# An antibody Fv against an EF-hand domain-containing protein

A lysine on a helix of the target, an EF-hand domain-containing protein, lay among the light-chain loops of the starting antibody Fv, between an acidic stretch and a largely hydrophobic helix. All structures and all shifts in binding described here were computed, and none was checked by experiment.

Target sequence: MPKSNSIPISKQLSSIKALGKGSELEKAIATTILVYNSRAGNDGKMSKTEVKDLLHTQFQNFTQGQEAKPKYKELMKDLDEDSTGQMAFEDFMILLLSMTLMSDLFNEIRQTKNTK

Starting Fv: VH: EVQLQESGPSLVKPSQTLSLTCSVTGDTSRFAKWSWIRKFPGNKLEYMGYIRRKGSTAYHPSLKSRISITRDTSKNQHYLQLSSVTTEDTATYYCANGNLNYWGEGTLVTVSA VL: DIVLTQSPATLSVTPGDSVSLSCRASQSVFFFLHWYQQKSHESPRLLIKYALLLESGIPSRFSGSGSGTDFTLSINSVETEDFGMYFCQQSYGTISTFGGGTKLEIK

In silico complex, binder last:
Amino acid sequence: MPKSNSIPISKQLSSIKALGKGSELEKAIATTILVYNSRAGNDGKMSKTEVKDLLHTQFQNFTQGQEAKPKYKELMKDLDEDSTGQMAFEDFMILLLSMTLMSDLFNEIRQTKNTK
Amino acid sequence: EVQLQESGPSLVKPSQTLSLTCSVTGDTSRFAKWSWIRKFPGNKLEYMGYIRRKGSTAYHPSLKSRISITRDTSKNQHYLQLSSVTTEDTATYYCANGNLNYWGEGTLVTVSA
Amino acid sequence: DIVLTQSPATLSVTPGDSVSLSCRASQSVFFFLHWYQQKSHESPRLLIKYALLLESGIPSRFSGSGSGTDFTLSINSVETEDFGMYFCQQSYGTISTFGGGTKLEIK
């Protein structure tokens, strides 16, 4: 349990033979899966409490400043109301997409290439 | 796969309460919300509201005084009650999940004296 | 309420034409804008989610663009099965709202 969380993600990535010399995008997705799995229980799912904690510890630049937005409030209410409920990886990724699409950071990143 | 089906009366008199049932079959383990939508004559759609897995609700502001959405998890059903109906509540009523990617077939409800 | 205004109300075209349908929001909904098709006597069918993403099983002639307040649904080379109503829907607010619809009909 705590000991498995001390193994660096980079070492965990390198131990995945099927990944090989994966691209930056393939490694980014693999990293997301590994982070999720490090928090998931034996059924391969995270509690919504763990999801919320992961958003605030690993995704804070995408969630920062969103507290007044209706969509953010509804997503957090969904997590808080059913805090002991489980969330599968697929639903976690949909949540990450929602946070990303409305974030100020996402819009800032998109504009970086358009200032030419 | 997931299927939703509306049931209830097709004719309701003004001032009565409209009561509809949505019966759901298939795997809803990924549903967070159970919702009702209606389509008026003239093709206007209105999202009426939803109920969350643990029972909290949210309703369209224009309906808050007249609407109740409830759920029976043992029967895998959710319900719409709309009180004090008028002819302006004549519509096709749909049930759906919160993300609106699963819809029932719809049931026409006419409000007429 | 976040008001969605669709234009035009009716679009008459010949099969093979390419068309664009507009949806404008009264305030920014970011990418939380979705497109539905509804044919006579059918339930709405999701076409495009999050402004841009084609739903599984929807033909690639459908595409979405835009963000914030201005959104477009495009149909490249309209087919006879595409005639019907098209609605946009926002999921940014606490309660979703729909546009008034665009009727795509044969010329």

Numbering runs sequentially along each chain and follows no antibody scheme. Initially, heavy-chain K33, Y50, R52, K54 and S56 faced the target's acidic E74, D78, E81 and D82. Light-chain S91 and Y92 met target K71, while light-chain F30, F31, F32 and Y50 lay along the helix bearing target S98, L101 and M102. Each variant was built from and compared with the baseline, the best design up to that point.

## 1. Light-chain position 30

Replacing F with G at light-chain position 30 decreased predicted affinity sharply. In CDR-L1, the phenylalanine had rested against target K69 and M102. The variant could not be placed reliably, perhaps because glycine removed that hydrophobic cover and loosened the loop. The starting design remained the baseline.

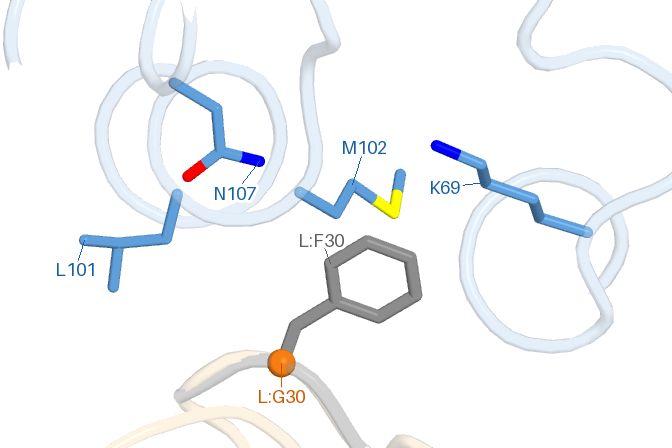
Light-chain F30 to G near target K69, L101 and M102, with the old side chain gray, the new residue orange and the target's residues blue. Only one of the repeated predictions is pictured each time, with dashes for its possible hydrogen bonds; only those that persist from model to model count as bonds in the text.

## 2. Heavy-chain position 52

R to H at heavy-chain position 52 was computed to be strongly unfavorable and was dropped. This CDR-H2 arginine had formed salt bridges with target E74 and D78 and lain along K77 and E81, despite sharing a charge with K77. No dependable pose emerged with histidine, which was probably too short to span these residues.

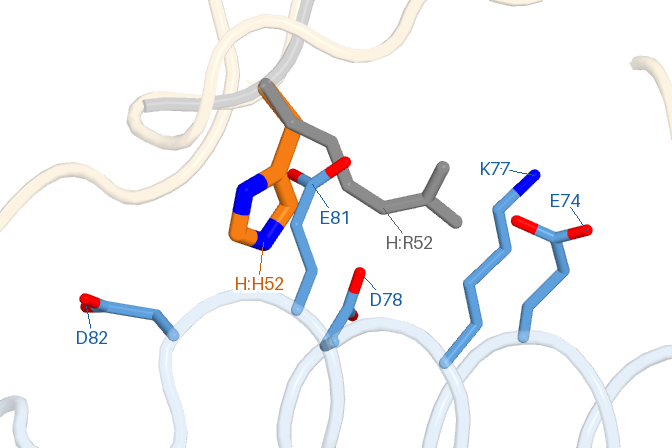
Heavy-chain R52 to H, overlaid on the earlier pose beside target E74, K77, D78 and E81.

## 3. Light-chain position 92

With Y to Q at light-chain position 92, the modelled interface deteriorated. The CDR-L3 tyrosine had covered target K69, P70 and K71 and made a backbone-to-backbone hydrogen bond with K71. The variant's placement was uncertain. Glutamine could in principle keep that bond, so the missing ring seemed the likelier cause. Tyrosine stayed.

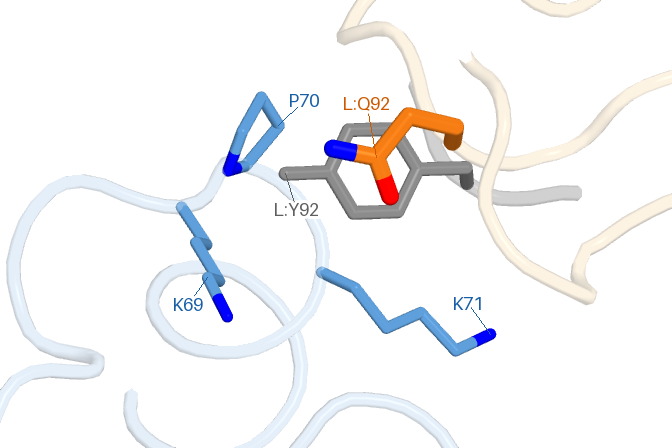
Light-chain Y92 to Q, overlaid on the earlier pose beside target K69, P70 and K71.

## 4. Heavy-chain positions 55 and 56

G to P at heavy-chain position 55, with S to N at position 56, left predicted affinity essentially unchanged. Position 55 lost a faint contact with target E81, and position 56 traded its hydrogen bond to E81 for a glancing touch on K77. The pose shifted: heavy-chain R52 gained a salt bridge to E81, while heavy-chain R30 and K33 lost theirs to target D91 and D78. Gains and losses apparently balanced, and neither replacement was kept.

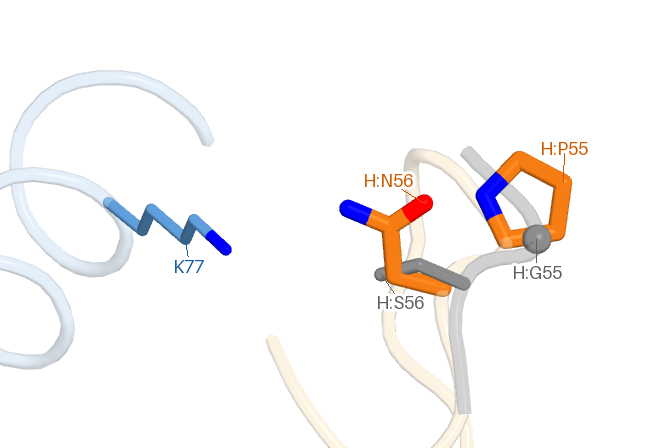
Heavy-chain G55 to P and S56 to N, with target K77.

## 5. Light-chain position 91

S to D at light-chain position 91 was predicted to strengthen binding. Serine had hydrogen-bonded to target K71 through its backbone. Aspartate preserved that bond and added a salt bridge to the same lysine, so complementary charge was the likely source of the gain. This variant became the baseline.

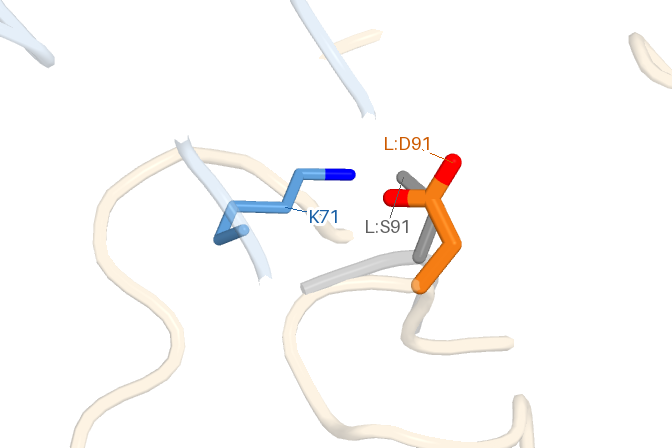
Light-chain S91 to D beside target K71.

## 6. Heavy-chain position 52 and light-chain position 92

R to D at heavy-chain position 52, combined with Y to W at light-chain position 92, was far inferior by the score and was discarded. The arginine had bridged target E74 and D78, and the tyrosine had leaned on target K71. No credible pose was found. Aspartate could have been repelled by the acidic patch, but its effect could not be separated from that of the bulkier tryptophan.

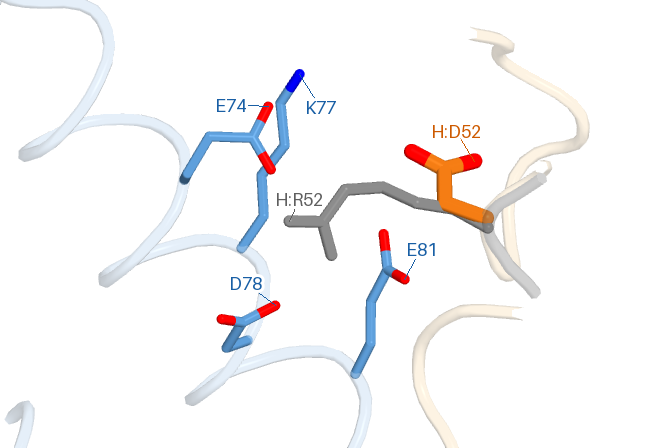
Heavy-chain R52 to D, overlaid on the earlier pose near target E74, K77, D78 and E81.

## 7. Light-chain position 52

L to I at light-chain position 52 was computed to be neutral. Neither side chain at this CDR-L2 position held a lasting contact with the target. Light-chain F31 picked up target S98 without evident benefit, and the baseline stood.

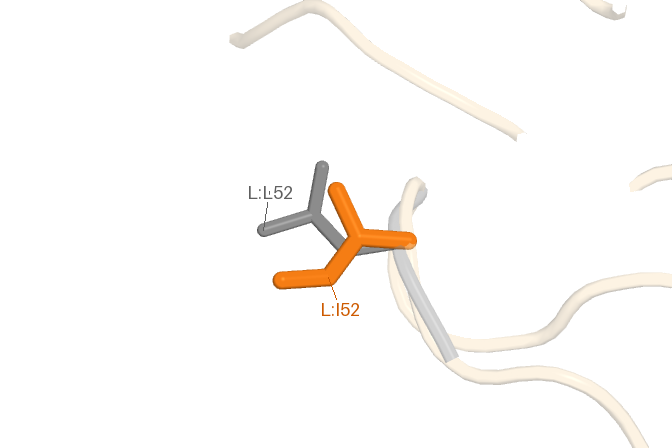
Light-chain L52 to I, with no target residue near enough to draw.

## 8. Light-chain positions 32 and 52

Predicted affinity fell steeply with F to Y at light-chain position 32 and L to S at position 52. F32 had nestled among target K71, S98 and M102, whereas L52 had no stable partner. The variant lacked a trustworthy pose. The added hydroxyl may have crowded the space around position 32, though the serine could also have contributed. Both were dropped.

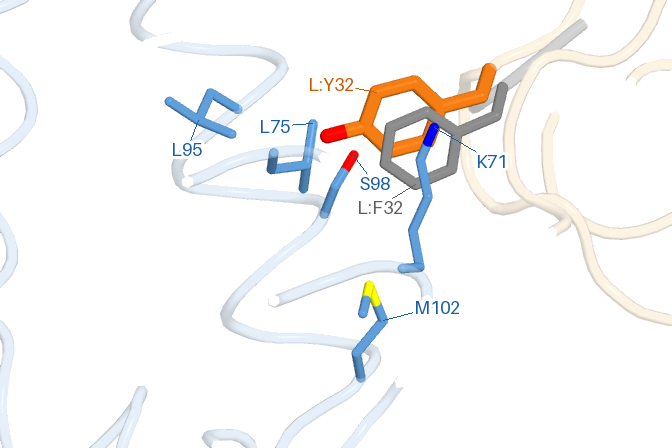
Light-chain F32 to Y, overlaid on the earlier pose among target K71, L75, S98 and M102.

## 9. Position 32 of both chains

A to Y at heavy-chain position 32, together with F to M at light-chain position 32, was predicted to weaken binding. The tyrosine reached target D78, which alanine had not, and methionine retained the phenylalanine's contacts with target K71, S98 and M102. These contacts did not explain the decline, and the pair was set aside.

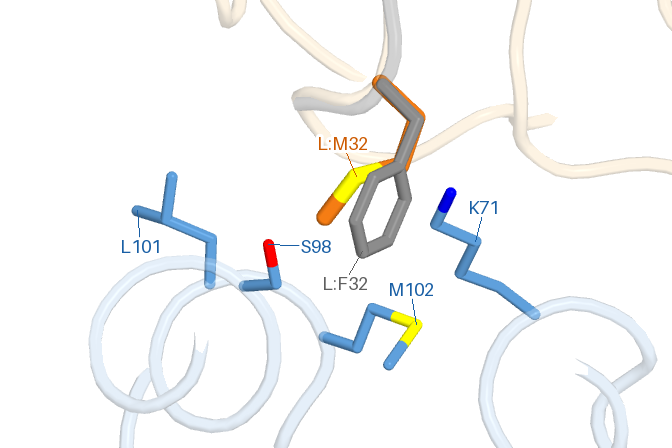
Light-chain F32 to M among target K71, S98, L101 and M102.

## 10. Heavy-chain position 50

Y to G at heavy-chain position 50 was inferior by the score. The tyrosine had hydrogen-bonded to target E74, and glycine made no persistent contact. Losing that bond, and perhaps the ring's support of neighboring side chains, plausibly accounted for the result. The baseline kept tyrosine.

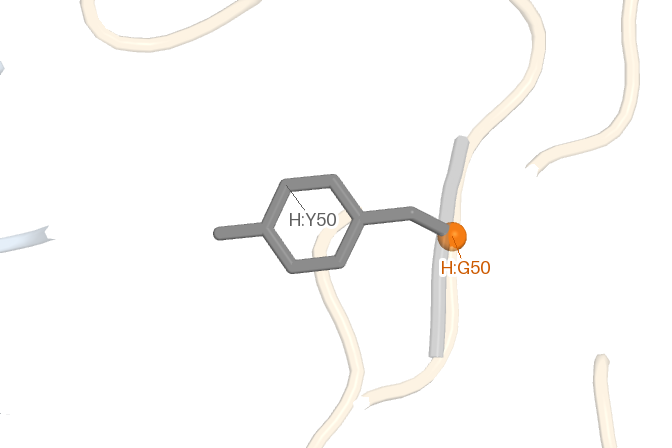
Heavy-chain Y50 to G, with no target residue close enough to draw.

## 11. Heavy-chain position 32 and light-chain position 52

A to G at heavy-chain position 32 and L to F at light-chain position 52 together made no appreciable difference to predicted binding. Neither position engaged the target consistently before or after, which fitted the flat result. Neither replacement was carried forward.

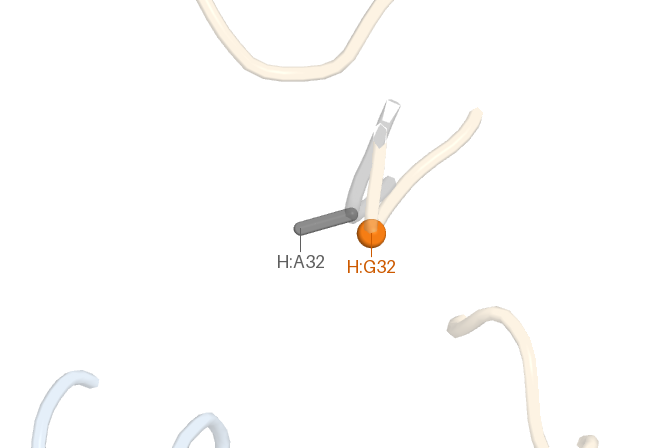
Heavy-chain A32 to G, with no target residue in drawing range.

## 12. Light-chain position 53

Replacing L with V at light-chain position 53 was computed to be unfavorable. Leucine had no regular contact with the target, and valine only grazed target E90. The contacts offered no clear reason for the loss, and leucine was retained.

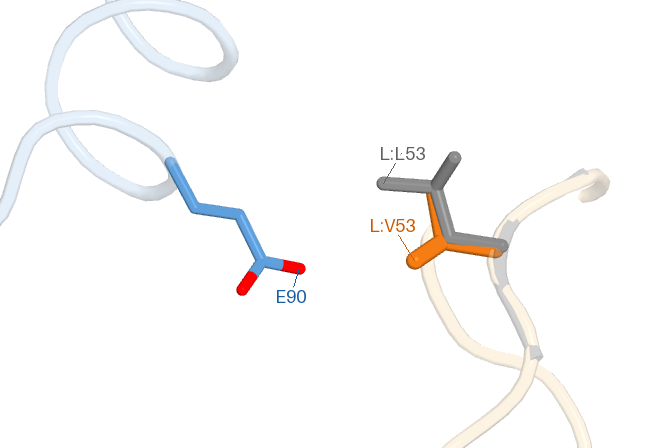
Light-chain L53 to V near target E90.

## 13. Light-chain positions 50 and 92

The modelled interface deteriorated severely with Y to Q at light-chain position 50 and Y to H at position 92. The tyrosines had rested on target I94 and K71, respectively, and the variant could not be positioned with confidence. Smaller, more polar side chains presumably covered these surfaces less well, although the share of each was unknown. The baseline was unchanged.

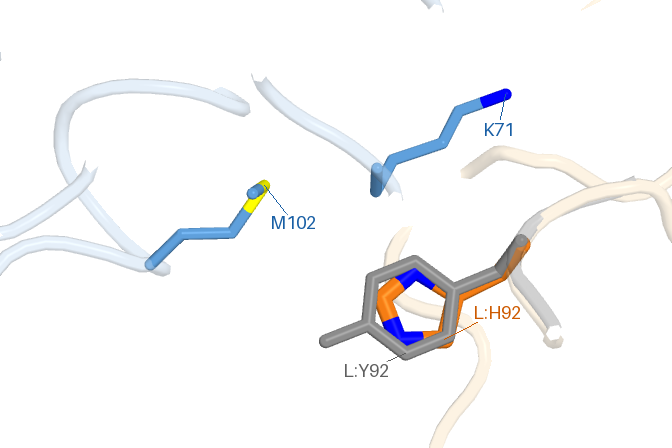
Light-chain Y92 to H, overlaid on the earlier pose near target K71 and M102.

## 14. Light-chain position 30

F to I at light-chain position 30 increased predicted affinity. In the baseline, phenylalanine had touched target M102. Isoleucine contacted both L101 and M102, and light-chain F31 gained target S98. A branched hydrophobic side chain seemed to fit this helix more closely than the ring, while supplying the bulk that glycine had lacked. The variant became the baseline.

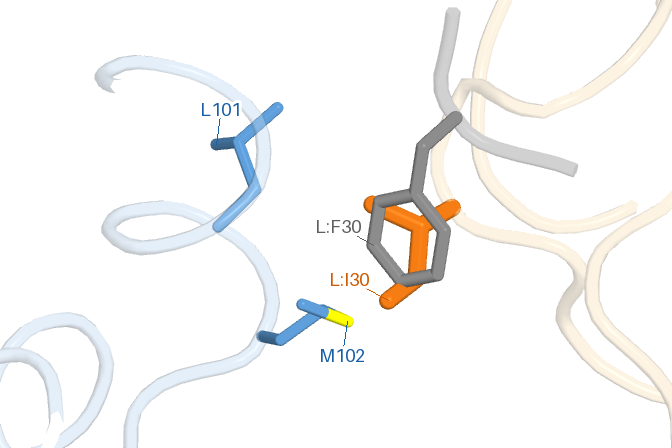
Light-chain F30 to I against target L101 and M102.

## 15. Light-chain position 32

F to K at light-chain position 32 was predicted to weaken binding greatly and was not kept. The ring had sat among target K71, S98 and M102, and no reliable pose was obtained without it here. Lysine would have put a flexible, positively charged chain next to K71 in partly hydrophobic surroundings, a probable mismatch.

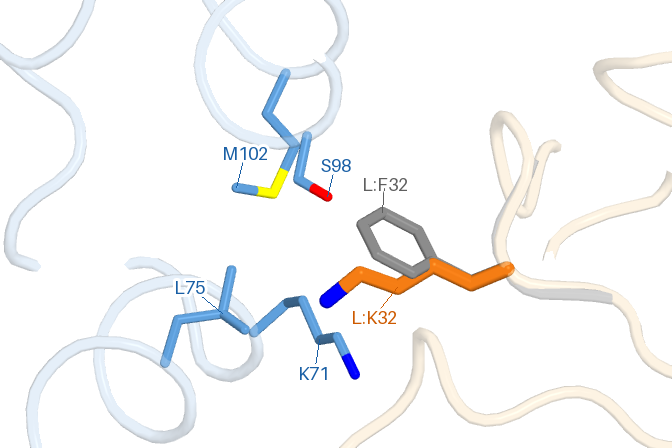
Light-chain F32 to K, overlaid on the earlier pose among target K71, L75, S98 and M102.

## 16. Heavy-chain position 53

R to K at heavy-chain position 53 was about level by the score. Both residues formed a salt bridge with target D82, suggesting that either positive side chain could serve. The baseline retained arginine.

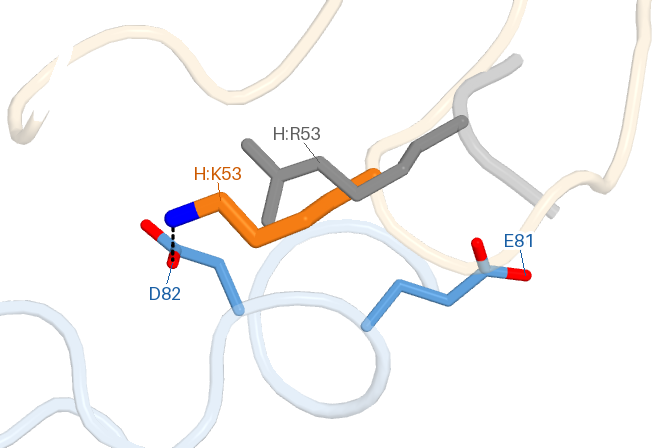
Heavy-chain R53 to K beside target E81 and D82.

## 17. Heavy-chain position 52 and light-chain position 31

Predicted affinity held roughly steady with R to Y at heavy-chain position 52 and F to T at light-chain position 31. Tyrosine gave up the arginine's salt bridges to target E74, D78 and E81, but lay along K77, D78 and E81 and hydrogen-bonded to D78. Threonine merely brushed target L101, where phenylalanine had covered L97, S98 and L101. Elsewhere, heavy-chain K33 gained a salt bridge to D78 and heavy-chain A32 reached target D82, possibly compensating. Reach and hydrogen bonding might therefore substitute for charge at position 52. The pair was not adopted.

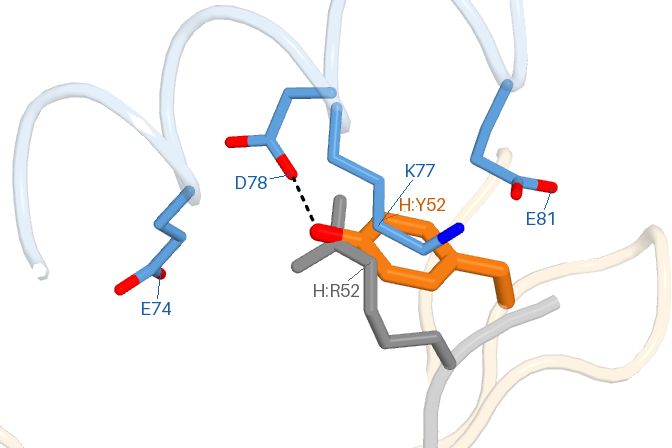
Heavy-chain R52 to Y beside target E74, K77, D78 and E81.

## 18. Position 32 of both chains

With A to S at heavy-chain position 32 and F to H at light-chain position 32, the modelled interface improved. Alanine had only skimmed target D78 and E81, whereas serine hydrogen-bonded to D78 and touched D82. Histidine stayed against target K71, lost M102 and formed a hydrogen bond with S98. Heavy-chain S56 also gained a hydrogen bond to E81, while heavy-chain R52 lost its salt bridge there and light-chain I30 left M102. Small, well-placed polar groups probably helped, though neither replacement could be credited alone. Both were kept.

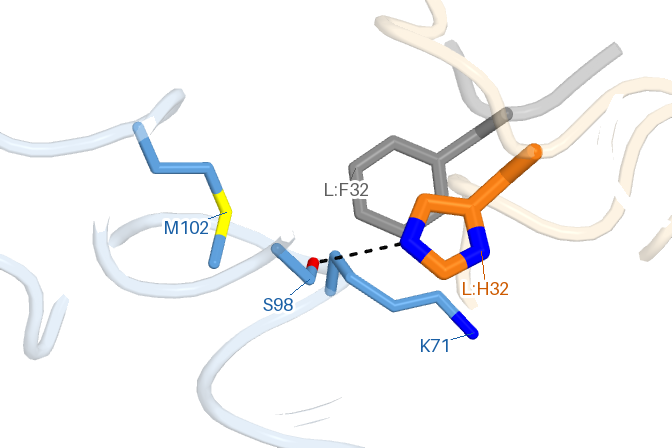
Light-chain F32 to H among target K71, S98 and M102.

## The final design

The last variant was the best overall, carrying heavy-chain S32 and light-chain I30, H32 and D91. Its predicted binding was far stronger than that of the starting Fv, and its interface was modelled with moderate confidence.

Final Fv: VH: EVQLQESGPSLVKPSQTLSLTCSVTGDTSRFSKWSWIRKFPGNKLEYMGYIRRKGSTAYHPSLKSRISITRDTSKNQHYLQLSSVTTEDTATYYCANGNLNYWGEGTLVTVSA VL: DIVLTQSPATLSVTPGDSVSLSCRASQSVIFHLHWYQQKSHESPRLLIKYALLLESGIPSRFSGSGSGTDFTLSINSVETEDFGMYFCQQDYGTISTFGGGTKLEIK

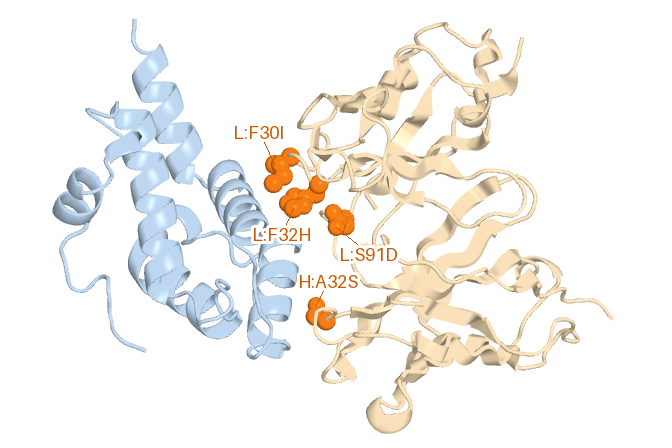
The final complex, with the target pale blue, the binder pale orange and the side chains that differ from the start as orange spheres.

## What the target wants from a binder

Around target K71, the predictions favored aspartate at light-chain position 91, although only its backbone hydrogen bond appeared in the final model, and tyrosine at position 92. Light-chain position 32 appeared to suit a compact ring, either phenylalanine or, alongside heavy-chain S32, histidine. Along target I94 to M102, they favored hydrophobic cover, with isoleucine at light-chain position 30 supported by F31 and Y50.

Facing target E74, D78, E81 and D82, the favored heavy chain offered hydrogen-bond donors and positive charge: S32, Y50, S56, a long side chain such as arginine at position 52, and arginine or lysine at position 53.

The predictions argued against glycine at light-chain position 30 or heavy-chain position 50, histidine at heavy-chain position 52, and lysine, valine and glutamine at light-chain positions 32, 53 and 92, respectively. Aspartate at heavy-chain position 52, tyrosine or methionine at light-chain position 32, and tryptophan or histidine at light-chain position 92 were also suspect, but were seen only in combination with other replacements.